Fitting an antibody to ribosomal protein uS9

A surface that mixes charged side chains, exposed backbone and small hydrophobic patches poses a chemical problem: a binder has to cover the greasy parts while compensating polar groups for the water they lose. Here an antibody Fv meets such a surface on the helices and loops of bacterial small ribosomal subunit protein uS9. All structures and binding outcomes below are predicted, not measured.

Target sequence: MAVQYYEGIGRRKCATARVRILSGSGNFIVNDKNLGDYFTRFGDQETILAPFDATGETRSQYDVSVLVNGGGVTGQTDAVQLGLARAFVKMNSDYISVLRKAKLVTRDPRVKERKKPGLKRARKAPTYTKR

Starting antibody: VH: EVQLQQSGPELVKPGASVKMSCKASGYTFTTYRMHWVKQKPGQGLEWIGYIKPLNDDIKYNEKFKGKATLTSDKSSSTAYMELSSLTSEDSAVYYCARYGLNDYWGQGTLVTVSA VL: DIVMTQSPATLSVTPGDRVSLSCRASQSIKDFLHWYRQKSHESPRLLIKYASLLASGIPSRFSGSGSGSDFTLSINSVEPEDVGVYYCQNDKKTPYTFGSGTKLEIK

Computed backbone of the complex, before any changes:
Amino acid sequence: MAVQYYEGIGRRKCATARVRILSGSGNFIVNDKNLGDYFTRFGDQETILAPFDATGETRSQYDVSVLVNGGGVTGQTDAVQLGLARAFVKMNSDYISVLRKAKLVTRDPRVKERKKPGLKRARKAPTYTKR
Amino acid sequence: EVQLQQSGPELVKPGASVKMSCKASGYTFTTYRMHWVKQKPGQGLEWIGYIKPLNDDIKYNEKFKGKATLTSDKSSSTAYMELSSLTSEDSAVYYCARYGLNDYWGQGTLVTVSA
Amino acid sequence: DIVMTQSPATLSVTPGDRVSLSCRASQSIKDFLHWYRQKSHESPRLLIKYASLLASGIPSRFSGSGSGSDFTLSINSVEPEDVGVYYCQNDKKTPYTFGSGTKLEIK
Repeated sequence: MAVQYYEGIGRRKCATARVRILSGSGNFIVNDKNLGDYFTRFGDQETILAPFDATGETRSQYDVSVLVNGGGVTGQTDAVQLGLARAFVKMNSDYISVLRKAKLVTRDPRVKERKKPGLKRARKAPTYTKR
Repeated sequence: EVQLQQSGPELVKPGASVKMSCKASGYTFTTYRMHWVKQKPGQGLEWIGYIKPLNDDIKYNEKFKGKATLTSDKSSSTAYMELSSLTSEDSAVYYCARYGLNDYWGQGTLVTVSA
Repeated sequence: DIVMTQSPATLSVTPGDRVSLSCRASQSIKDFLHWYRQKSHESPRLLIKYASLLASGIPSRFSGSGSGSDFTLSINSVEPEDVGVYYCQNDKKTPYTFGSGTKLEIK
């Protein structure tokens, strides 16, 4: 059985984070380390976990994997937060409004593709494949 | 600032029902779970259940199924709990709480069941 | 149901003491453990989220440790305002059970 996941990409300053969410048991892995082992500064984990808080999703029902590089620690925490928020929007589009109100998600500035003429209202681009 | 304002104390007779309210302000009501917690006088805390108004996701502690009914009204940002078939065991303070990285708790609603 | 066992039931201390409160879960709950303090006639207040994350506005003398089934709340220098009942809560799966509490008193 293939495991379905939702992926969000977050960029802040020089940091880039690829965040993947799937049904699970509460594991949160960043660059092969537990969240608290990778981000150790006061407030870092709260910043990263804010999308769970804003959507009301229960952390213990999901596994999260993060690959993050570049930037400093503050840039990386912000990139991971944005990636996680974007993954939640792909998982459930009803979350986009609450995440925007909480200022946890913005439009992806790298999306240059527009709706093609003649299409019905388009959904967001496919999760991790570019077209 | 997040605030949870609960309805006032209730004095009720055994066998009756009571419906209490928890009015939320200062955050997006619909996406957060609202939890309900019981505390009998001088005793510990007991989790009753939660409701997430966005999609009507409701979970009960099995002990309270049939006793408590959780509902919400999105337009007024108010969560409700109704307790049915009241007995003296239901006499307690009942809290609503919005859990998250920071918790917010209501002030509690005292229910006294007296013959 | 996950049973949360707290010890001791009552802890009497002198201001300035370092104290540790124990919470044990009947099965592994990873880091899905939260600590609350309830002062007399008040609502509970979150101290520690996910075993070790200090909640906003909580003094740094509070800290939490542990994972799996054994958890500790530490206060490195008790102040008179810390009097109250301390509860741990499982957040791993429903029902989100509380421990029976530890009452902290000043001698």

Antibody residues are marked HC for heavy chain or LC for light chain, and unmarked residues belong to the target. Numbering runs sequentially along each chain. Every variant is built on the incumbent, the best design so far, and compared with it.

What does LC L53F do in CDR-L2? Result: predicted affinity falls. Leucine rests against target Q45, whereas phenylalanine lies against E46 instead. The larger, flatter side chain may fit this polar stretch of helix less well, and the starting design remains the incumbent.

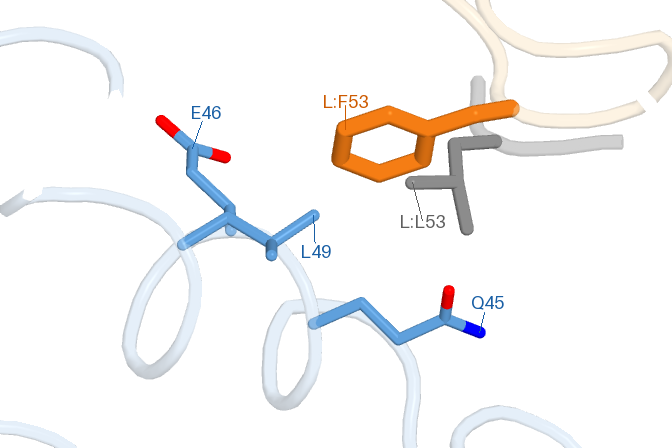
LC L53F beside target Q45, E46 and L49, with the old side chain gray, the new one orange and target residues blue. These views use one predicted model apiece and draw its polar contacts as dashes; only those that persist from model to model count as bonds in the text.

How does HC T28M fare in CDR-H1? Result: predicted affinity is about unchanged. Methionine contacts target V98 just as threonine does, while nearby HC T31 loses its contact with T55. The longer side chain finds no new partner, and threonine stays.

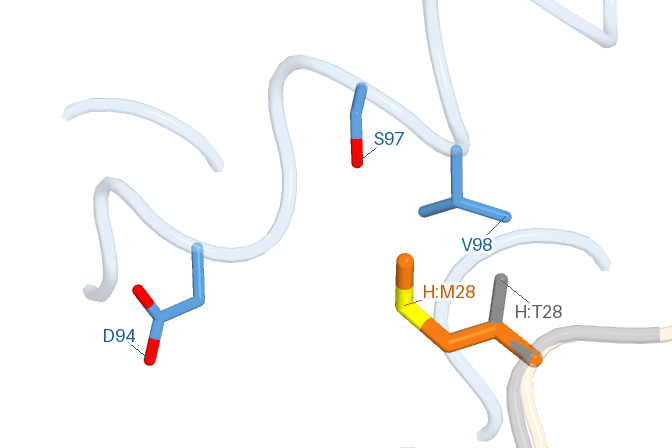
HC T28M near target D94, S97 and V98, with the old binder laid onto the new pose.

What about HC T31S, in the same loop? Result: the calculation disfavors it. Threonine hydrogen-bonds to the backbone of target A54 and sits against T55 and V98, but serine only grazes this patch. The missing methyl group probably supplies packing and helps hold the side chain in place.

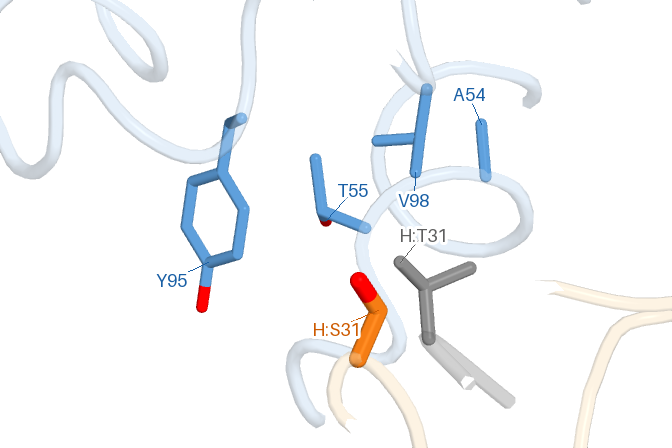
HC T31S with target A54, T55, Y95 and V98.

What happens with LC Y50F in CDR-L2? Result: predicted binding holds steady. Both rings lie against target L49 and R59, which suggests that the tyrosine hydroxyl contributes little. The incumbent keeps its tyrosine.

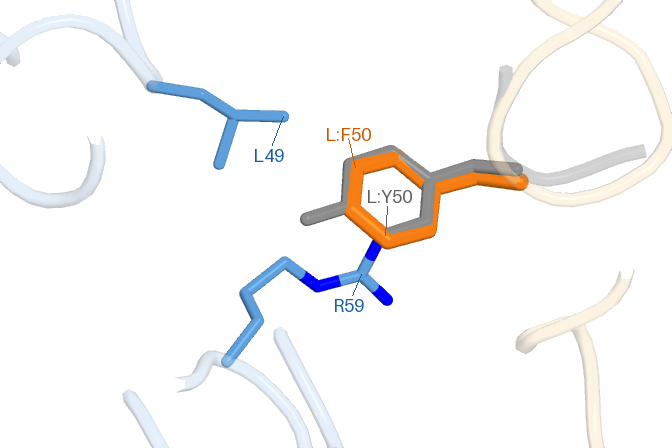
LC Y50F with target L49 and R59.

How does the site respond to LC F32H in CDR-L1? Result: the variant is predicted to bind more weakly. Histidine retains the ring's contacts with target R59 and S60 but loses G26. LC K30 also loses its hydrogen bonds to S25, and HC R98 its salt bridge to D53. New links from HC R33 to E57 and from LC K92 to the S25 backbone apparently do not compensate for the smaller, more polar ring.

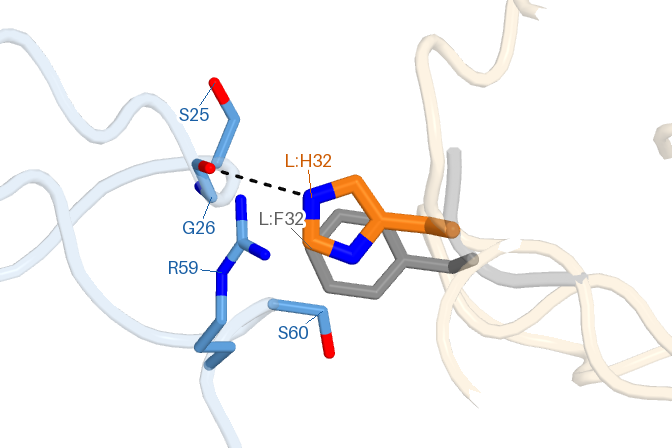
LC F32H with target S25, G26, R59 and S60.

What follows from HC Y32L in CDR-H1? Result: the calculation shows no clear preference, so tyrosine stays. Tyrosine hydrogen-bonds to the backbone of target D53 and leans on D53 and A54, which leucine hardly reaches. The HC R98 salt bridge to D53 and the LC Y50 contact with L49 also disappear. The contacts do not explain why these losses cost so little.

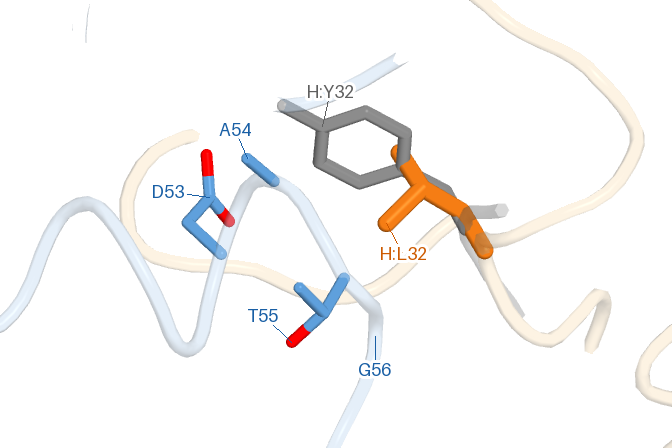
HC Y32L with target D53, A54, T55 and G56.

What is the effect of LC Y50Q? Result: predicted affinity falls sharply. Glutamine hydrogen-bonds to target R59 but gives up the ring's packing on L49 and R59. HC L101 also loses L49, HC T31 loses T55, and LC K49 replaces HC R98 as the salt-bridge partner of D53. A polar link seems a poor substitute for covering this patch.

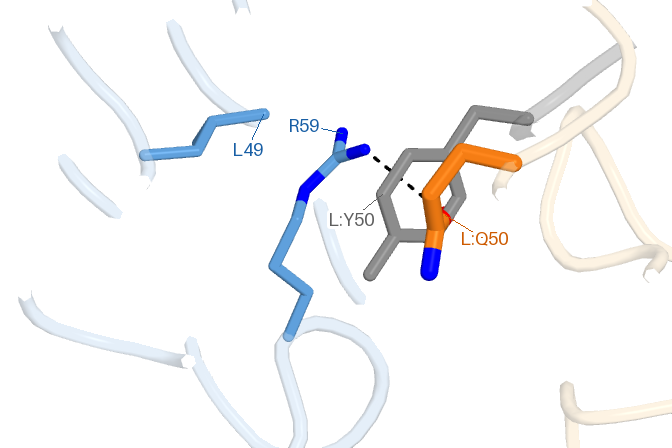
LC Y50Q with target L49 and R59.

How does LC K30Q play out in CDR-L1? Result: predicted affinity rises, and this variant becomes the incumbent. Lysine hydrogen-bonds to target S25 and N27, while glutamine merely brushes that loop. Elsewhere, LC K92 gains a hydrogen bond to the S25 backbone, LC L53 reaches E46, and HC R98 loses its salt bridge to D53. Removing a charge may let the neighbors settle better, though the contacts offer no clear explanation.

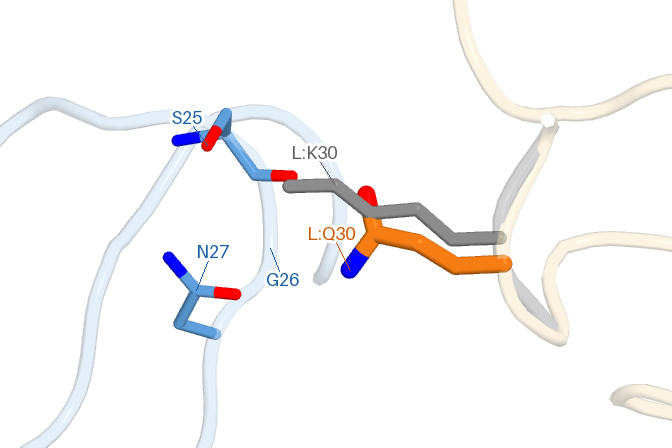
LC K30Q with target S25, G26 and N27.

What does HC T31V do on this background? Result: predicted affinity stays level, and threonine is retained. In the incumbent, threonine now rests against target T55 and Y95 without its earlier hydrogen bond. Valine keeps those contacts and adds V98. Taken with the serine variant, this suggests that branched shape matters more here than the hydroxyl.

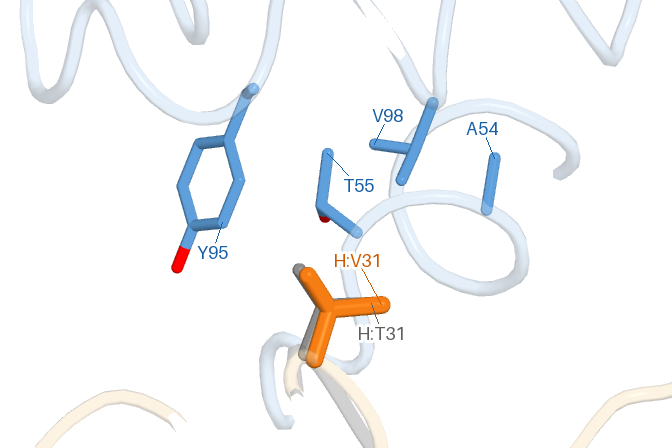
HC T31V with target A54, T55, Y95 and V98.

What comes of HC Y32H? Result: the calculation favors it, and it joins LC K30Q in the incumbent. Histidine preserves the hydrogen bond to the target D53 backbone and the contact with G56, but no longer presses against D53 and A54. The HC R98 salt bridge to D53 returns. Perhaps the compact ring leaves room for that bridge while keeping a hydrogen bond that leucine cannot make.

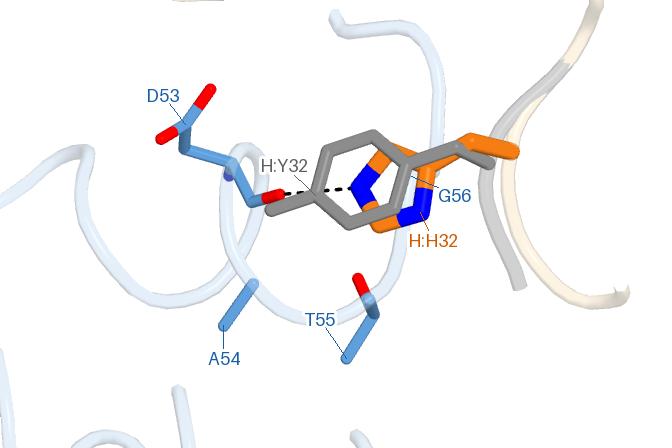
HC Y32H with target D53, A54, T55 and G56.

How does LC L53F behave in this new setting? Result: it is predicted to bind more weakly. Leucine now contacts target Q45 and E46, and phenylalanine trades E46 for L49. With the same outcome on different backgrounds, the ring's shape looks a poorer fit, even when it reaches a hydrophobic partner.

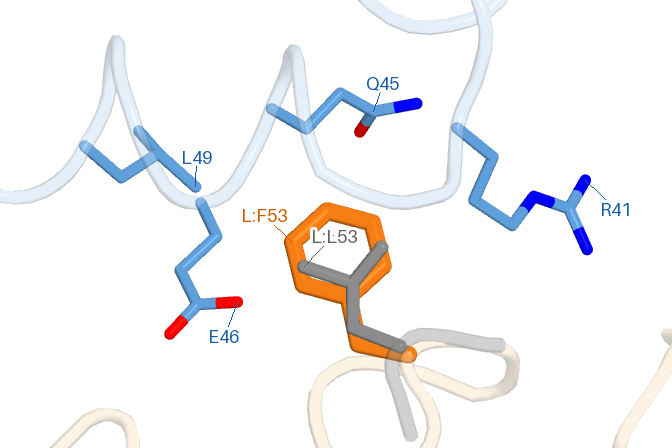
LC L53F with target R41, Q45, E46 and L49.

And the neighboring mutation, LC L54P? Result: predicted binding is essentially the same, so leucine stays. Leucine only skims target E46, and proline skims F42 and E46. This position is probably too peripheral for the swap to matter.

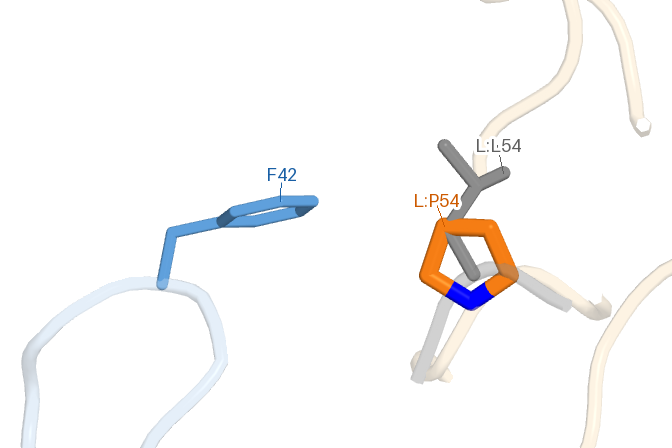
LC L54P with target F42.

What happens with HC K52R in CDR-H2? Result: the variant is predicted to bind more tightly and becomes the incumbent. Lysine forms a salt bridge with target E57. Arginine keeps it and adds hydrogen bonds to Y95 and the T55 backbone, while LC Q30 gains one to N27. The likely advantage is arginine's broad guanidinium group, which can serve several acceptors at once.

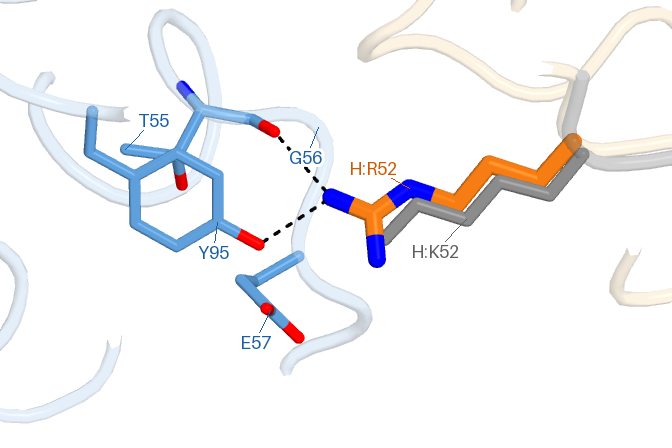
HC K52R with target T55, G56, E57 and Y95.

How does LC Y50H fare? Result: the calculation strongly disfavors it. Histidine contacts target R59 and hydrogen-bonds to it, but loses tyrosine's hold on L49. Hydrogen bonds from LC Q30 to N27 and from the LC D91 backbone to S60 also vanish. This ring appears too small or too polar to span the patch.

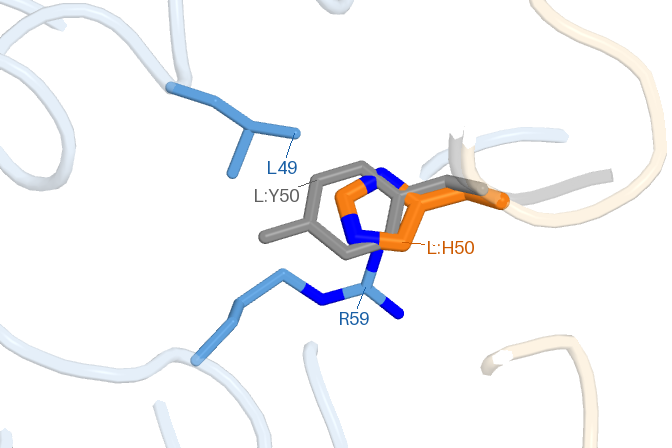
LC Y50H with target L49 and R59.

What does HC L101I do in CDR-H3? Result: predicted affinity falls. Leucine nestles against target E46, L49 and D53, and its backbone hydrogen-bonds to D53. Isoleucine keeps only the D53 interactions. Branching closer to the backbone presumably leaves less bulk where E46 and L49 lie.

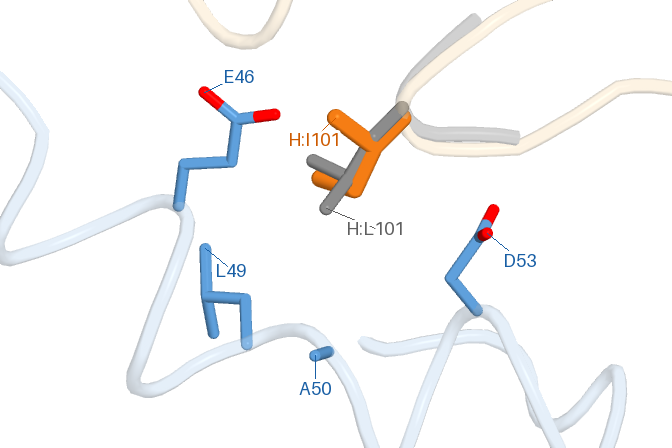
HC L101I with target E46, L49, A50 and D53.

What about LC Y50T? Result: the variant is predicted to bind far more weakly. Where tyrosine covers target L49 and R59, threonine makes only glancing contact with R59. The LC Q30 hydrogen bond to N27 and the LC D91 backbone bond to S60 are lost too. Threonine is probably too short to fill the space.

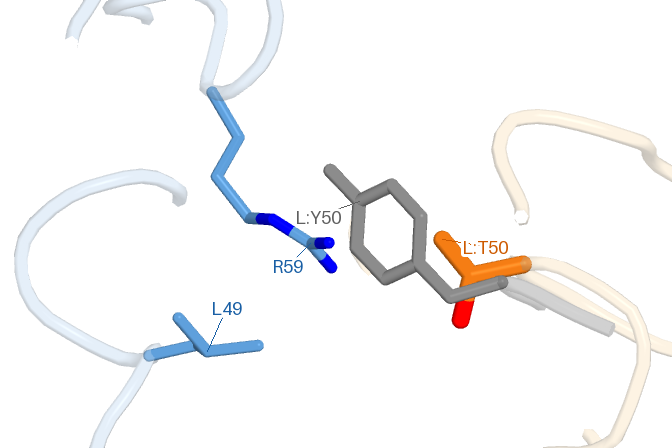
LC Y50T with target L49 and R59.

The best design overall is LC K30Q + HC Y32H + HC K52R. It is predicted to bind far more tightly than the starting antibody, and its interface is modelled with confidence.

Final antibody: VH: EVQLQQSGPELVKPGASVKMSCKASGYTFTTHRMHWVKQKPGQGLEWIGYIRPLNDDIKYNEKFKGKATLTSDKSSSTAYMELSSLTSEDSAVYYCARYGLNDYWGQGTLVTVSA VL: DIVMTQSPATLSVTPGDRVSLSCRASQSIQDFLHWYRQKSHESPRLLIKYASLLASGIPSRFSGSGSGSDFTLSINSVEPEDVGVYYCQNDKKTPYTFGSGTKLEIK

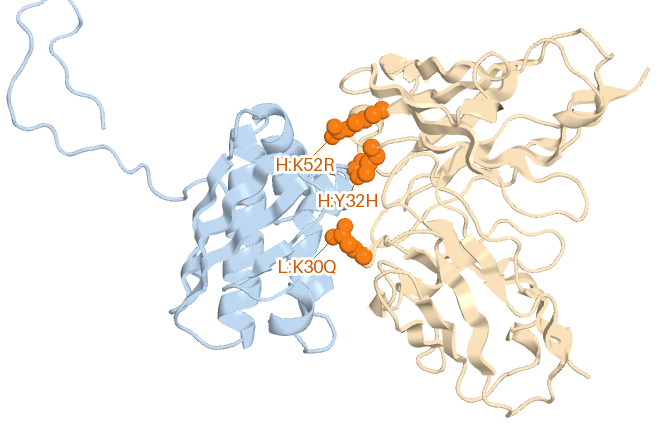
The final complex, with the target pale blue, the binder pale orange and the side chains that differ from the start as orange spheres.

Against this target, the predictions favor closely fitted packing surrounded by polar links. LC position 50 calls for tyrosine or phenylalanine across L49 and R59, and LC position 32 for phenylalanine against G26, R59 and S60. Leucine suits both HC position 101 and LC position 53 along the helix, and a branched threonine or valine suits HC position 31.

Among the polar positions, the calculation prefers HC R52 reaching T55, E57 and Y95, HC H32 at the D53 backbone, and neutral LC Q30 beside N27. The final model also pairs HC R98 with D53, LC D31 with R59, and HC R33 with G56 and T58, though no variant mutates these antibody residues.

The predictions argue most strongly against smaller polar side chains at LC position 50, even those that hydrogen-bond to R59. They also disfavor histidine at LC position 32, phenylalanine at LC position 53, serine at HC position 31 and isoleucine at HC position 101.